User: The target is the bacterial ribonuclease P protein component: MAGTGRFTKSDKLLSRAQFDAVFARKQSVGDRRLTLFFAPNQAGQPRLGLVVSTAFGNAVKRNLFKRRLREIFRRHRALLGAVDVIAMPARHGEARSAGHAELEQSWLALCVKASARGSN

The starting nanobody is: EVQLLESGGGLVQPGGSLRLSCAASGRISSFIFLAWFRQAPGKERELVSEIISGSFINYADSVKGRFTISRDNSKNTLYLQMNSLKPEDTAVYYCNAARYVRGDLRDYWGQGTLVTVSS

Structure prediction before any mutation:
Amino acid sequence: MAGTGRFTKSDKLLSRAQFDAVFARKQSVGDRRLTLFFAPNQAGQPRLGLVVSTAFGNAVKRNLFKRRLREIFRRHRALLGAVDVIAMPARHGEARSAGHAELEQSWLALCVKASARGSN
Amino acid sequence: EVQLLESGGGLVQPGGSLRLSCAASGRISSFIFLAWFRQAPGKERELVSEIISGSFINYADSVKGRFTISRDNSKNTLYLQMNSLKPEDTAVYYCNAARYVRGDLRDYWGQGTLVTVSS
């Protein structure tokens, strides 16, 4: 069934060391709505970390952004290999006003850009 | 802990140019964001341009094509070349750096340098 893939513990970056490892790879792509950082992992599946600062908005807005990104990740998991991805709202442009569809458009486009950097 | 010091602001006529510099006390290669923000009187601070770790560069639409952000890691210095300046570019310009520390994104800010574009 199309809705059975849940976002579970195995889908998450959990520790500070895991976040630090992704940032240390210095691999990123971004647009006016999202910034994504990538690193290969040894978990055999994609994992998502989320960093949303208090400058983005109140707790309701931050949690909504996180919920949307988890849903988008879950729906498009097959586009990713064994990589860790950290997602943040872009610090410019339209991040605060972006809805689900716009964030999904950004996610898909940025995953293509990230794959192009890692291939060849 | 990290200190940022801007310089290069001043009074310039419309159509003119300025180059802003930001000297950092720490290694700028260690930050995931390096940026210029500006704040005009009566307005909120806005992002002008940023360098994101992994060499991705963003510009606000209002400055794209006129401003160029760059860095020199050996001098621990961030730059903003501002060309074709307009009165609406008048603002205090702030250097910003950010890195991930203890589970959070930590920002560091300079004191700002004033740019006035006036005939």

Model: Every structure and outcome here is a computed prediction, with nothing measured in a lab.

User: Binder Tyr100 rests against target Phe19, Phe23 and Val51, while binder Gly103 has no lasting contact. Could Y100F with G103V cost the binder some grip?

Model: Yes, the predicted grip loosens greatly, and no reliable pose emerges. Either the lost hydroxyl or a stiffer CDR3 could be responsible.

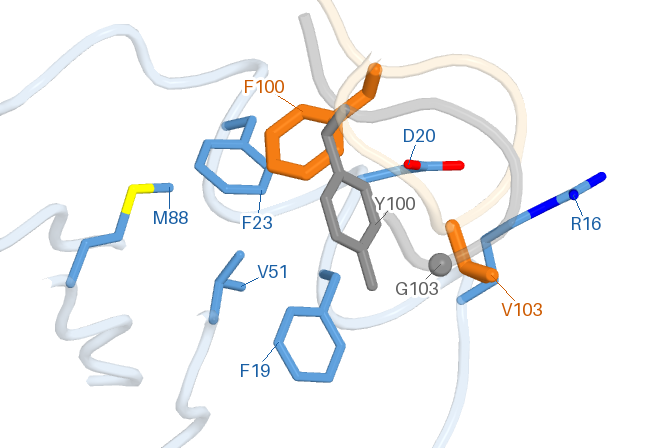
Y100F and G103V overlaid on the earlier pose near target Phe19 and Phe23, with old side chains gray, new ones orange and target residues blue. Each close-up shows one of several predicted models, with close polar atoms joined by dashes; the text counts only contacts that most of the models share.

User: Binder Phe33 contacts target Met88 and Arg91; binder Asn58 touches and hydrogen-bonds target His92. Is binding gained or reduced with F33H and N58T?

Model: Reduced, in the prediction. His33 keeps only target Arg91, Thr58 keeps only the hydrogen bond, and binder Glu50 loses its salt bridge to Arg91. Both smaller replacements may fit more loosely.

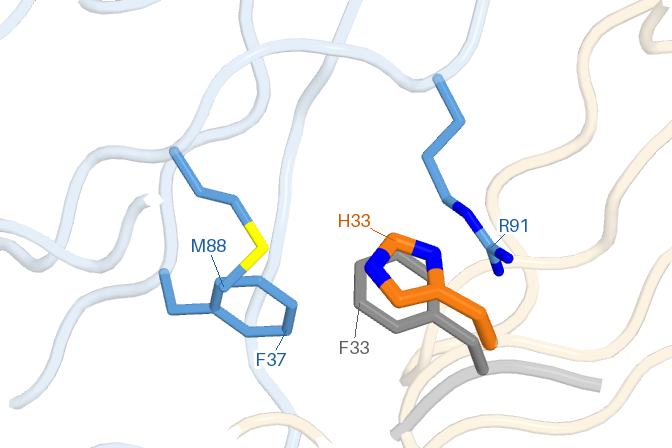
F33H beside target Phe37, Met88 and Arg91.

User: Binder Ser53's backbone hydrogen-bonds target Ser28. Which binds more tightly, the S53P candidate or the baseline?

Model: The baseline, by a wide predicted margin. The candidate has no dependable pose, perhaps because proline removes the backbone NH and constrains CDR2.

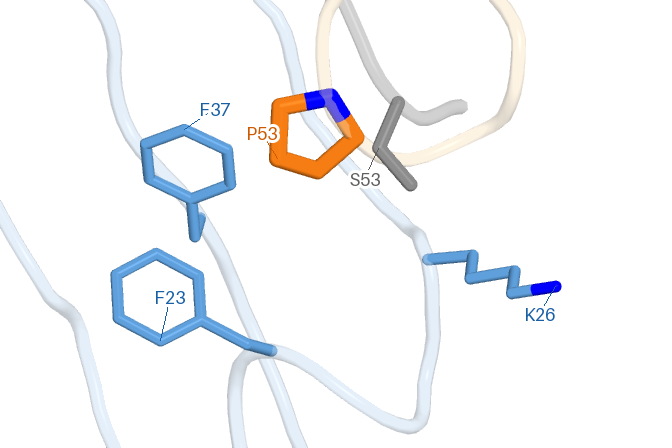
S53P near target Phe23, Lys26 and Phe37.

User: Binder Asp107 forms a salt bridge with target Arg91, which binder Phe33 also contacts. Is binding better with F33I and D107E?

Model: No, it is predicted to be much worse. Glu107 keeps the bridge and hydrogen-bonds target Ser53, but Ile33 only grazes its partners, and binder Leu47 leaves target His92. Lost packing may outweigh the added bond.

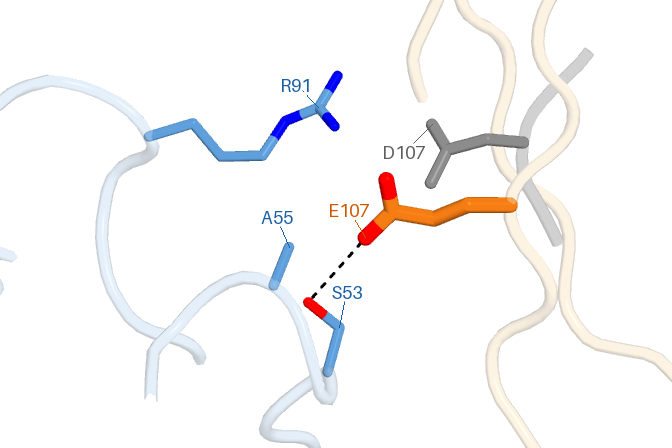
D107E beside target Ser53 and Arg91.

User: Binder Gly54 brushes target Lys26 and Ser28. After G54S, how well does the nanobody bind?

Model: Probably far less well, with no trustworthy pose predicted. Glycine's faint contacts don't explain so large a loss.

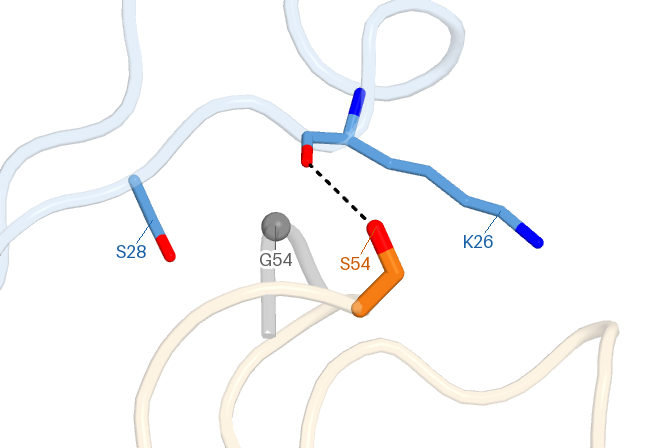
G54S near target Lys26 and Ser28.

User: Binder Asn96 hydrogen-bonds target Arg91. Evaluate N96S together with G54S: better, worse or equivalent?

Model: A far worse predicted binder, without a settled pose. G54S does that alone, so the effect of N96S is unclear.

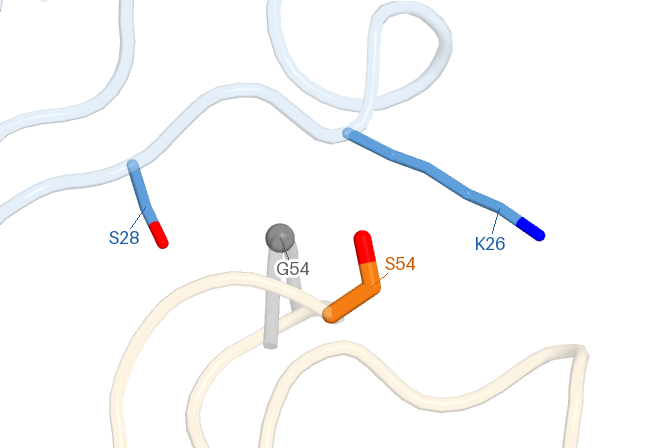
G54S overlaid on the earlier pose beside target Lys26 and Ser28.

User: Binder Ser29 skims target Lys26, and binder Phe56 lies against target Gly30. Could S29G and F56V, with S53N and Y100W, weaken the grip?

Model: Yes, the modelled grip loosens sharply. With no reliable placement, the loss can't be traced to any one substitution.

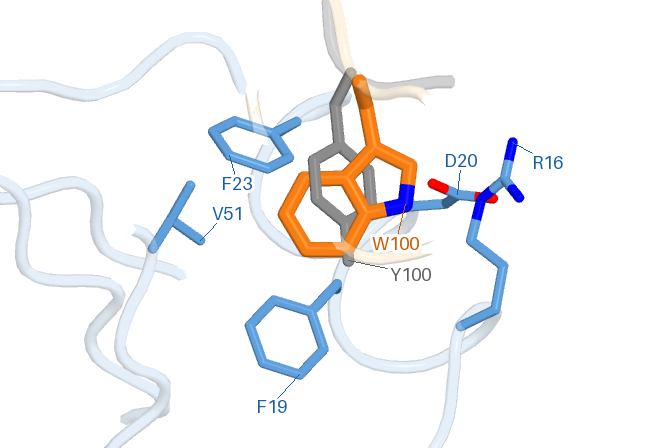
Y100W near target Phe19, Phe23 and Val51.

User: Binder Glu50 pairs with target Arg91, binder Ile52 contacts target Thr35 and Phe37, and binder Leu105 grazes target Val51. Is binding gained or reduced with E50W, I52Q, F56Y and L105Y?

Model: Greatly reduced, as computed, and the pose is uncertain. Removing an acidic partner of Arg91 is one plausible cause.

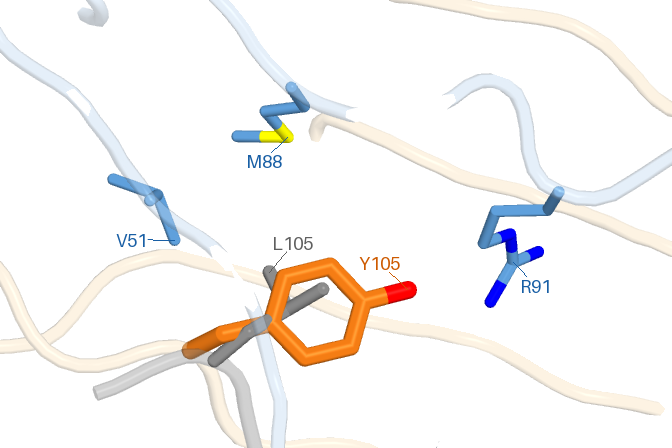
L105Y overlaid on the earlier pose near target Val51, Met88 and Arg91.

User: Binder Ile32 contacts target Phe23, and binder Ala35 just reaches target Arg91. Which binds more tightly, the baseline or a candidate with I32L, A35L, S53D and L105V?

Model: The baseline is predicted to, by far. Leu32 adds target Phe37, Leu35 presses on target Arg91, and Asp53 pairs with target Lys26. However, binder Asn96 loses its bond to Arg91, suggesting that the arginine's surroundings are disturbed.

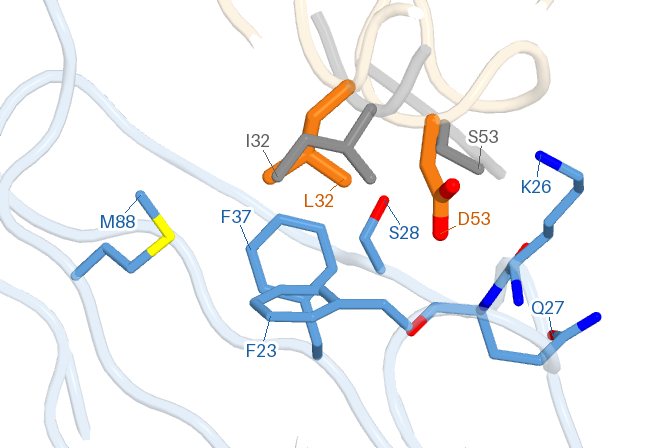
S53D and I32L near target Phe23, Lys26 and Phe37.

User: Binder Ala98 lightly touches target Arg91. Does the nanobody bind better with A98G?

Model: No, predicted binding is much worse. Gly98 holds no steady contact and the pose changes, possibly because glycine makes CDR3 more flexible.

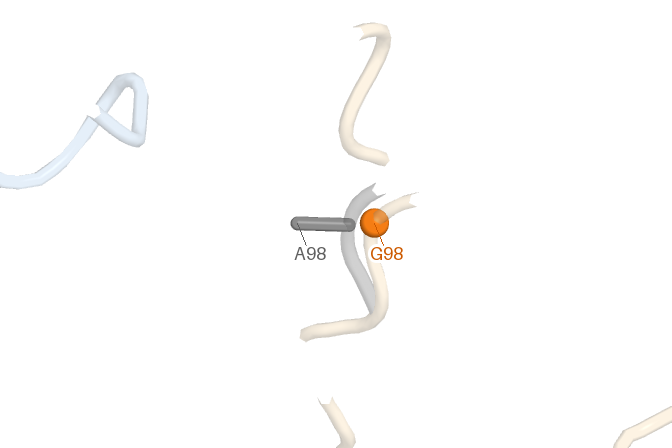
A98G with the old binder overlaid on the new pose and no target residue close enough to draw.

User: Binder Phe33 sits against target Met88 and Arg91, and binder Gly54 near target Lys26. After F33R and G54E, how good is binding?

Model: Probably far poorer, with no convincing pose predicted. Arg33 might repel target Arg91, though its effect isn't isolated.

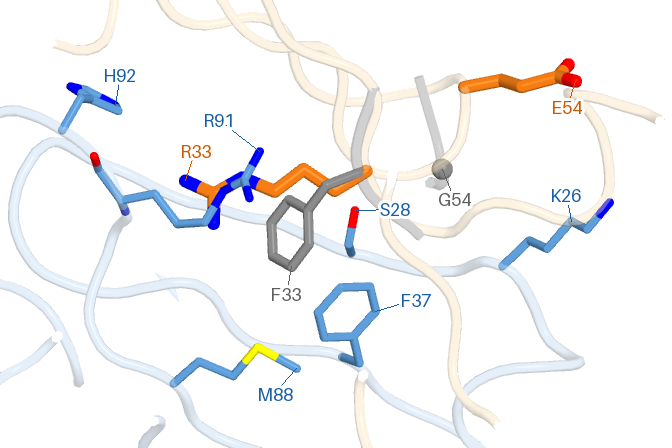
F33R and G54E overlaid on the earlier pose near target Lys26, Met88 and Arg91.

User: Binder Phe33 and Glu50 both engage target Arg91. Evaluate F33Y, E50K, G54Y and Y100Q: better, worse or equivalent?

Model: Far worse by prediction, with no dependable placement. Reversing a charge beside Arg91 plausibly contributes.

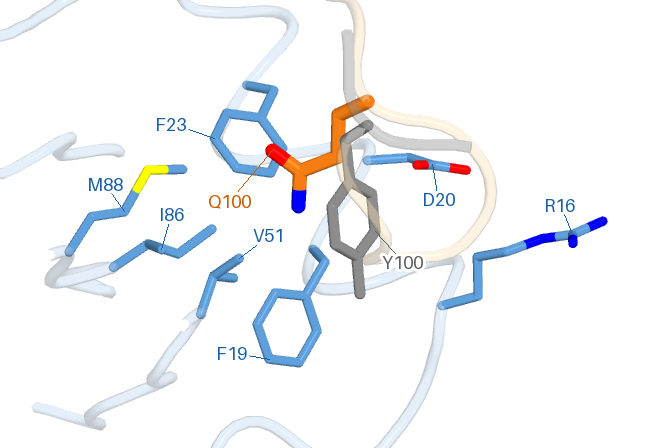
Y100Q overlaid on the earlier pose near target Phe19, Phe23 and Val51.

User: Binder Ile52 leans on target Thr35 and Phe37. Could I52V cost some grip?

Model: No, the predicted grip tightens, and this candidate replaces the starting design as the baseline. Val52 keeps target Phe37, while binder Phe56 gains target Ser28 and Val29. Trimming a methyl group may let CDR2 settle closer to that strand.

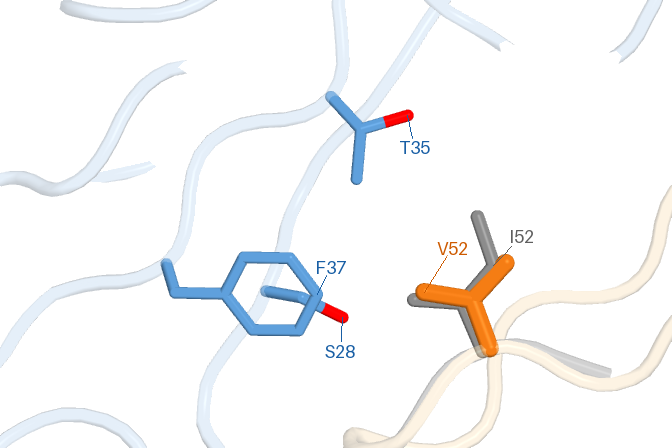
I52V beside target Ser28, Thr35 and Phe37.

User: Binder Phe56 now covers target Ser28, Val29, Gly30 and Thr35; binder Ser30 has no steady partner. Is binding gained or reduced with S30E, F33L, F56L and Y100V?

Model: Sharply reduced in the prediction, and the pose shifts. Glu30's backbone bonds to target Arg16, but Leu56 only grazes target Phe37 and Val100 keeps only target Phe19. Shedding several aromatic rings together probably removes too much packing.

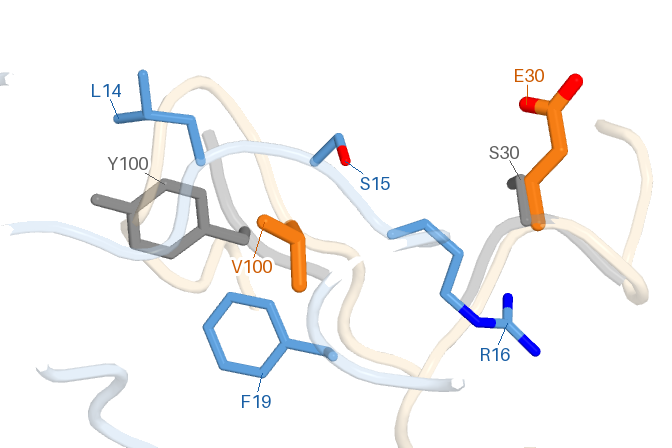
Y100V and S30E near target Arg16 and Phe19, with the old binder overlaid on the new pose.

User: Binder Gly54's backbone now hydrogen-bonds target Arg117, and binder Phe56 lies along the target's Ser28 strand. Which binds more tightly, the baseline or G54D with F56R?

Model: The candidate is predicted to, and becomes the baseline. Asp54 hydrogen-bonds the backbone and side chain of target Ser28 and forms a salt bridge with target Arg117. Arg56 also bonds to Ser28 and touches target Val29. This polar network may outweigh repulsion between the two arginines. Aspartate supplies a charge that serine at position 54 lacks, but neither substitution is tested alone.

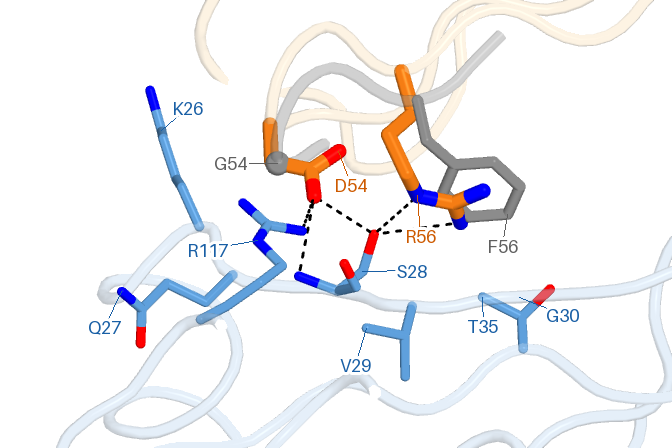
F56R and G54D beside target Ser28, Val29 and Arg117.

User: Binder Ile32 contacts target Phe23 and Phe37, and binder Arg102 sits near the similarly charged target Arg16. Is binding better with I32V, R56Y, Y100M and R102Y?

Model: No, it is computed to be much worse. Val32 keeps its partners and Tyr102 removes the repulsion, but Met100 retains only target Phe23, and binder positions 54 and 56 lose their hydrogen bonds to target Ser28. Those losses may dominate, despite new bonds from binder Ser55.

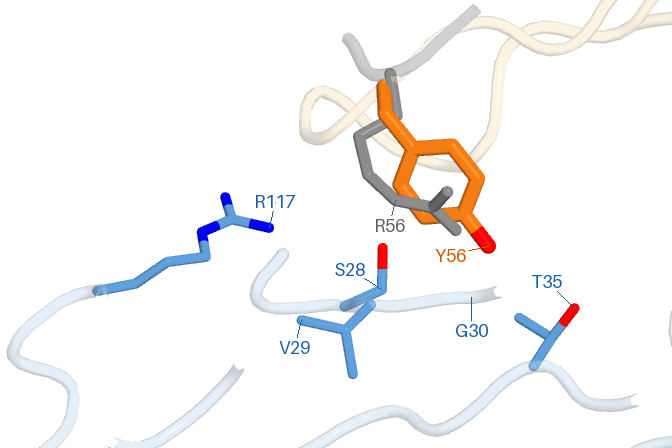
R56Y beside target Ser28, Val29 and Gly30.

User: Binder Phe33 now contacts target Phe37, Met88 and Arg91. Binder Leu105 skims target Val51, while binder Ser55 and Val101 lack steady contacts. After F33L, S55G, V101I and L105W, how well does it bind?

Model: Better, the prediction suggests, so all four join the baseline. Trp105 spreads across target Phe23, Val51, Ser53 and Met88, while Leu33 keeps only target Arg91. Gly55 and Ile101 remain unengaged, and binder Tyr100 trades target Val51 for Arg16. The broad indole may fill this largely hydrophobic patch, though its contribution isn't isolated.

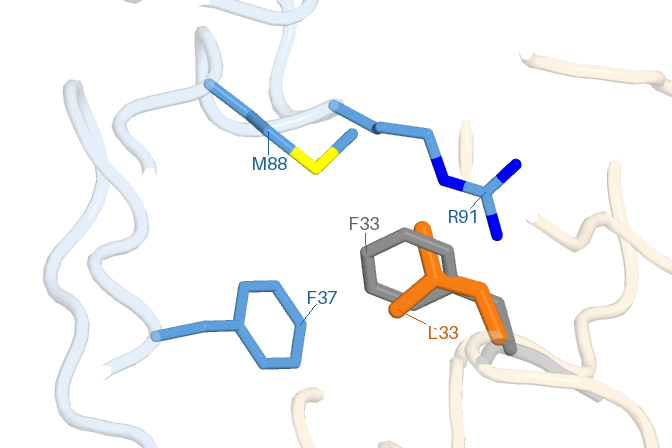
F33L near target Phe37, Met88 and Arg91.

User: Binder Arg56 bonds to target Ser28, and binder Tyr100 lies against target Arg16, Phe19, Asp20 and Phe23. Evaluate R56W with Y100I: better, worse or equivalent?

Model: A much worse binder, as modelled. Trp56 moves to target Lys26 and Phe37, Ile100 keeps only target Phe19, and binder Trp105 loses target Phe23. Isoleucine likely covers the helix poorly, and losing Arg56's hydrogen bond may add to the damage.

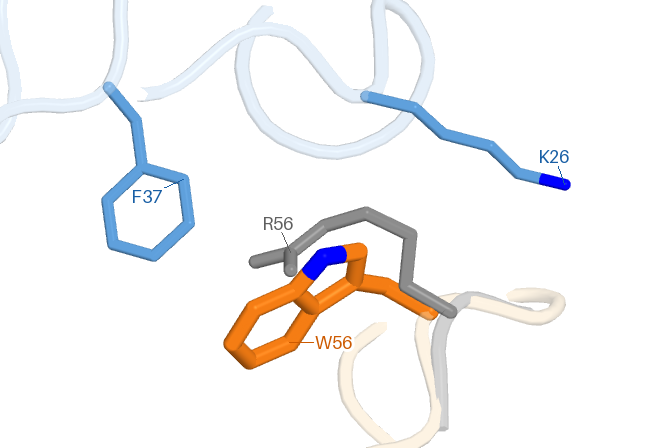
R56W near target Lys26 and Phe37, with the old binder overlaid on the new pose.

User: Binder Ile32 contacts target Phe23 and Phe37, binder Ser53 now just brushes target Lys26 and Phe37, and binder Ile28 and Arg106 lack steady partners. Could I28L, I32L, S53W and R106Q loosen the grip?

Model: Yes, the expected grip is far weaker, with no reliable pose. Tryptophan may crowd position 53, but the cause is unresolved.

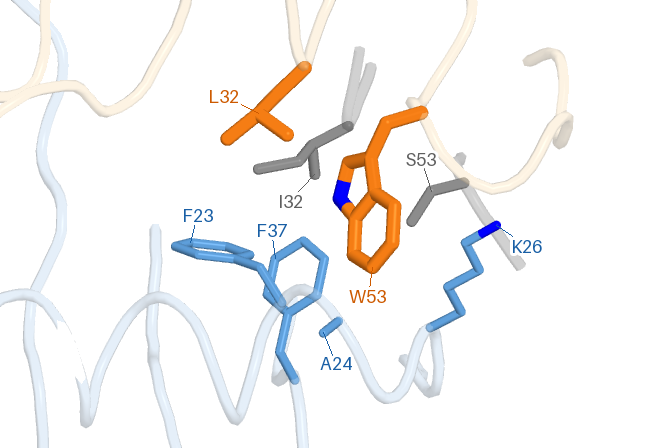
S53W and I32L near target Phe23, Lys26 and Phe37.

User: Which design is best overall?

Model: The one carrying F33L, I52V, G54D, S55G, F56R, V101I and L105W. It is predicted to bind far better than the starting nanobody, with a confidently modelled interface.

Its sequence is: EVQLLESGGGLVQPGGSLRLSCAASGRISSFILLAWFRQAPGKERELVSEIVSDGRINYADSVKGRFTISRDNSKNTLYLQMNSLKPEDTAVYYCNAARYIRGDWRDYWGQGTLVTVSS

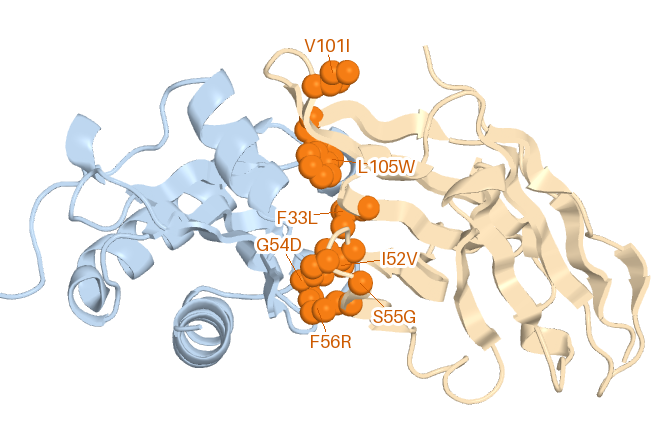
The whole final complex, with the target pale blue, the binder pale orange and side chains differing from the start as orange spheres.

User: What does this target want from a binder?

Model: The predictions favor surrounding target Arg91 with the binder's acidic Glu50 and Asp107, polar Asn96, and hydrophobic Leu33, Phe37 and Leu47. They favor large aromatics, binder Tyr100 and Trp105, over target Phe19, Phe23, Val51 and Met88, with binder Ile32 alongside. In CDR2, they prefer compact Val52 against target Phe37, with Asp54 and Arg56 hydrogen-bonding target Ser28.

They disfavor S53P, G54S and A98G individually. Every candidate replacing binder Tyr100, Glu50 or Ser53 also fares far worse, so these are best kept, although that evidence comes mostly from combined substitutions.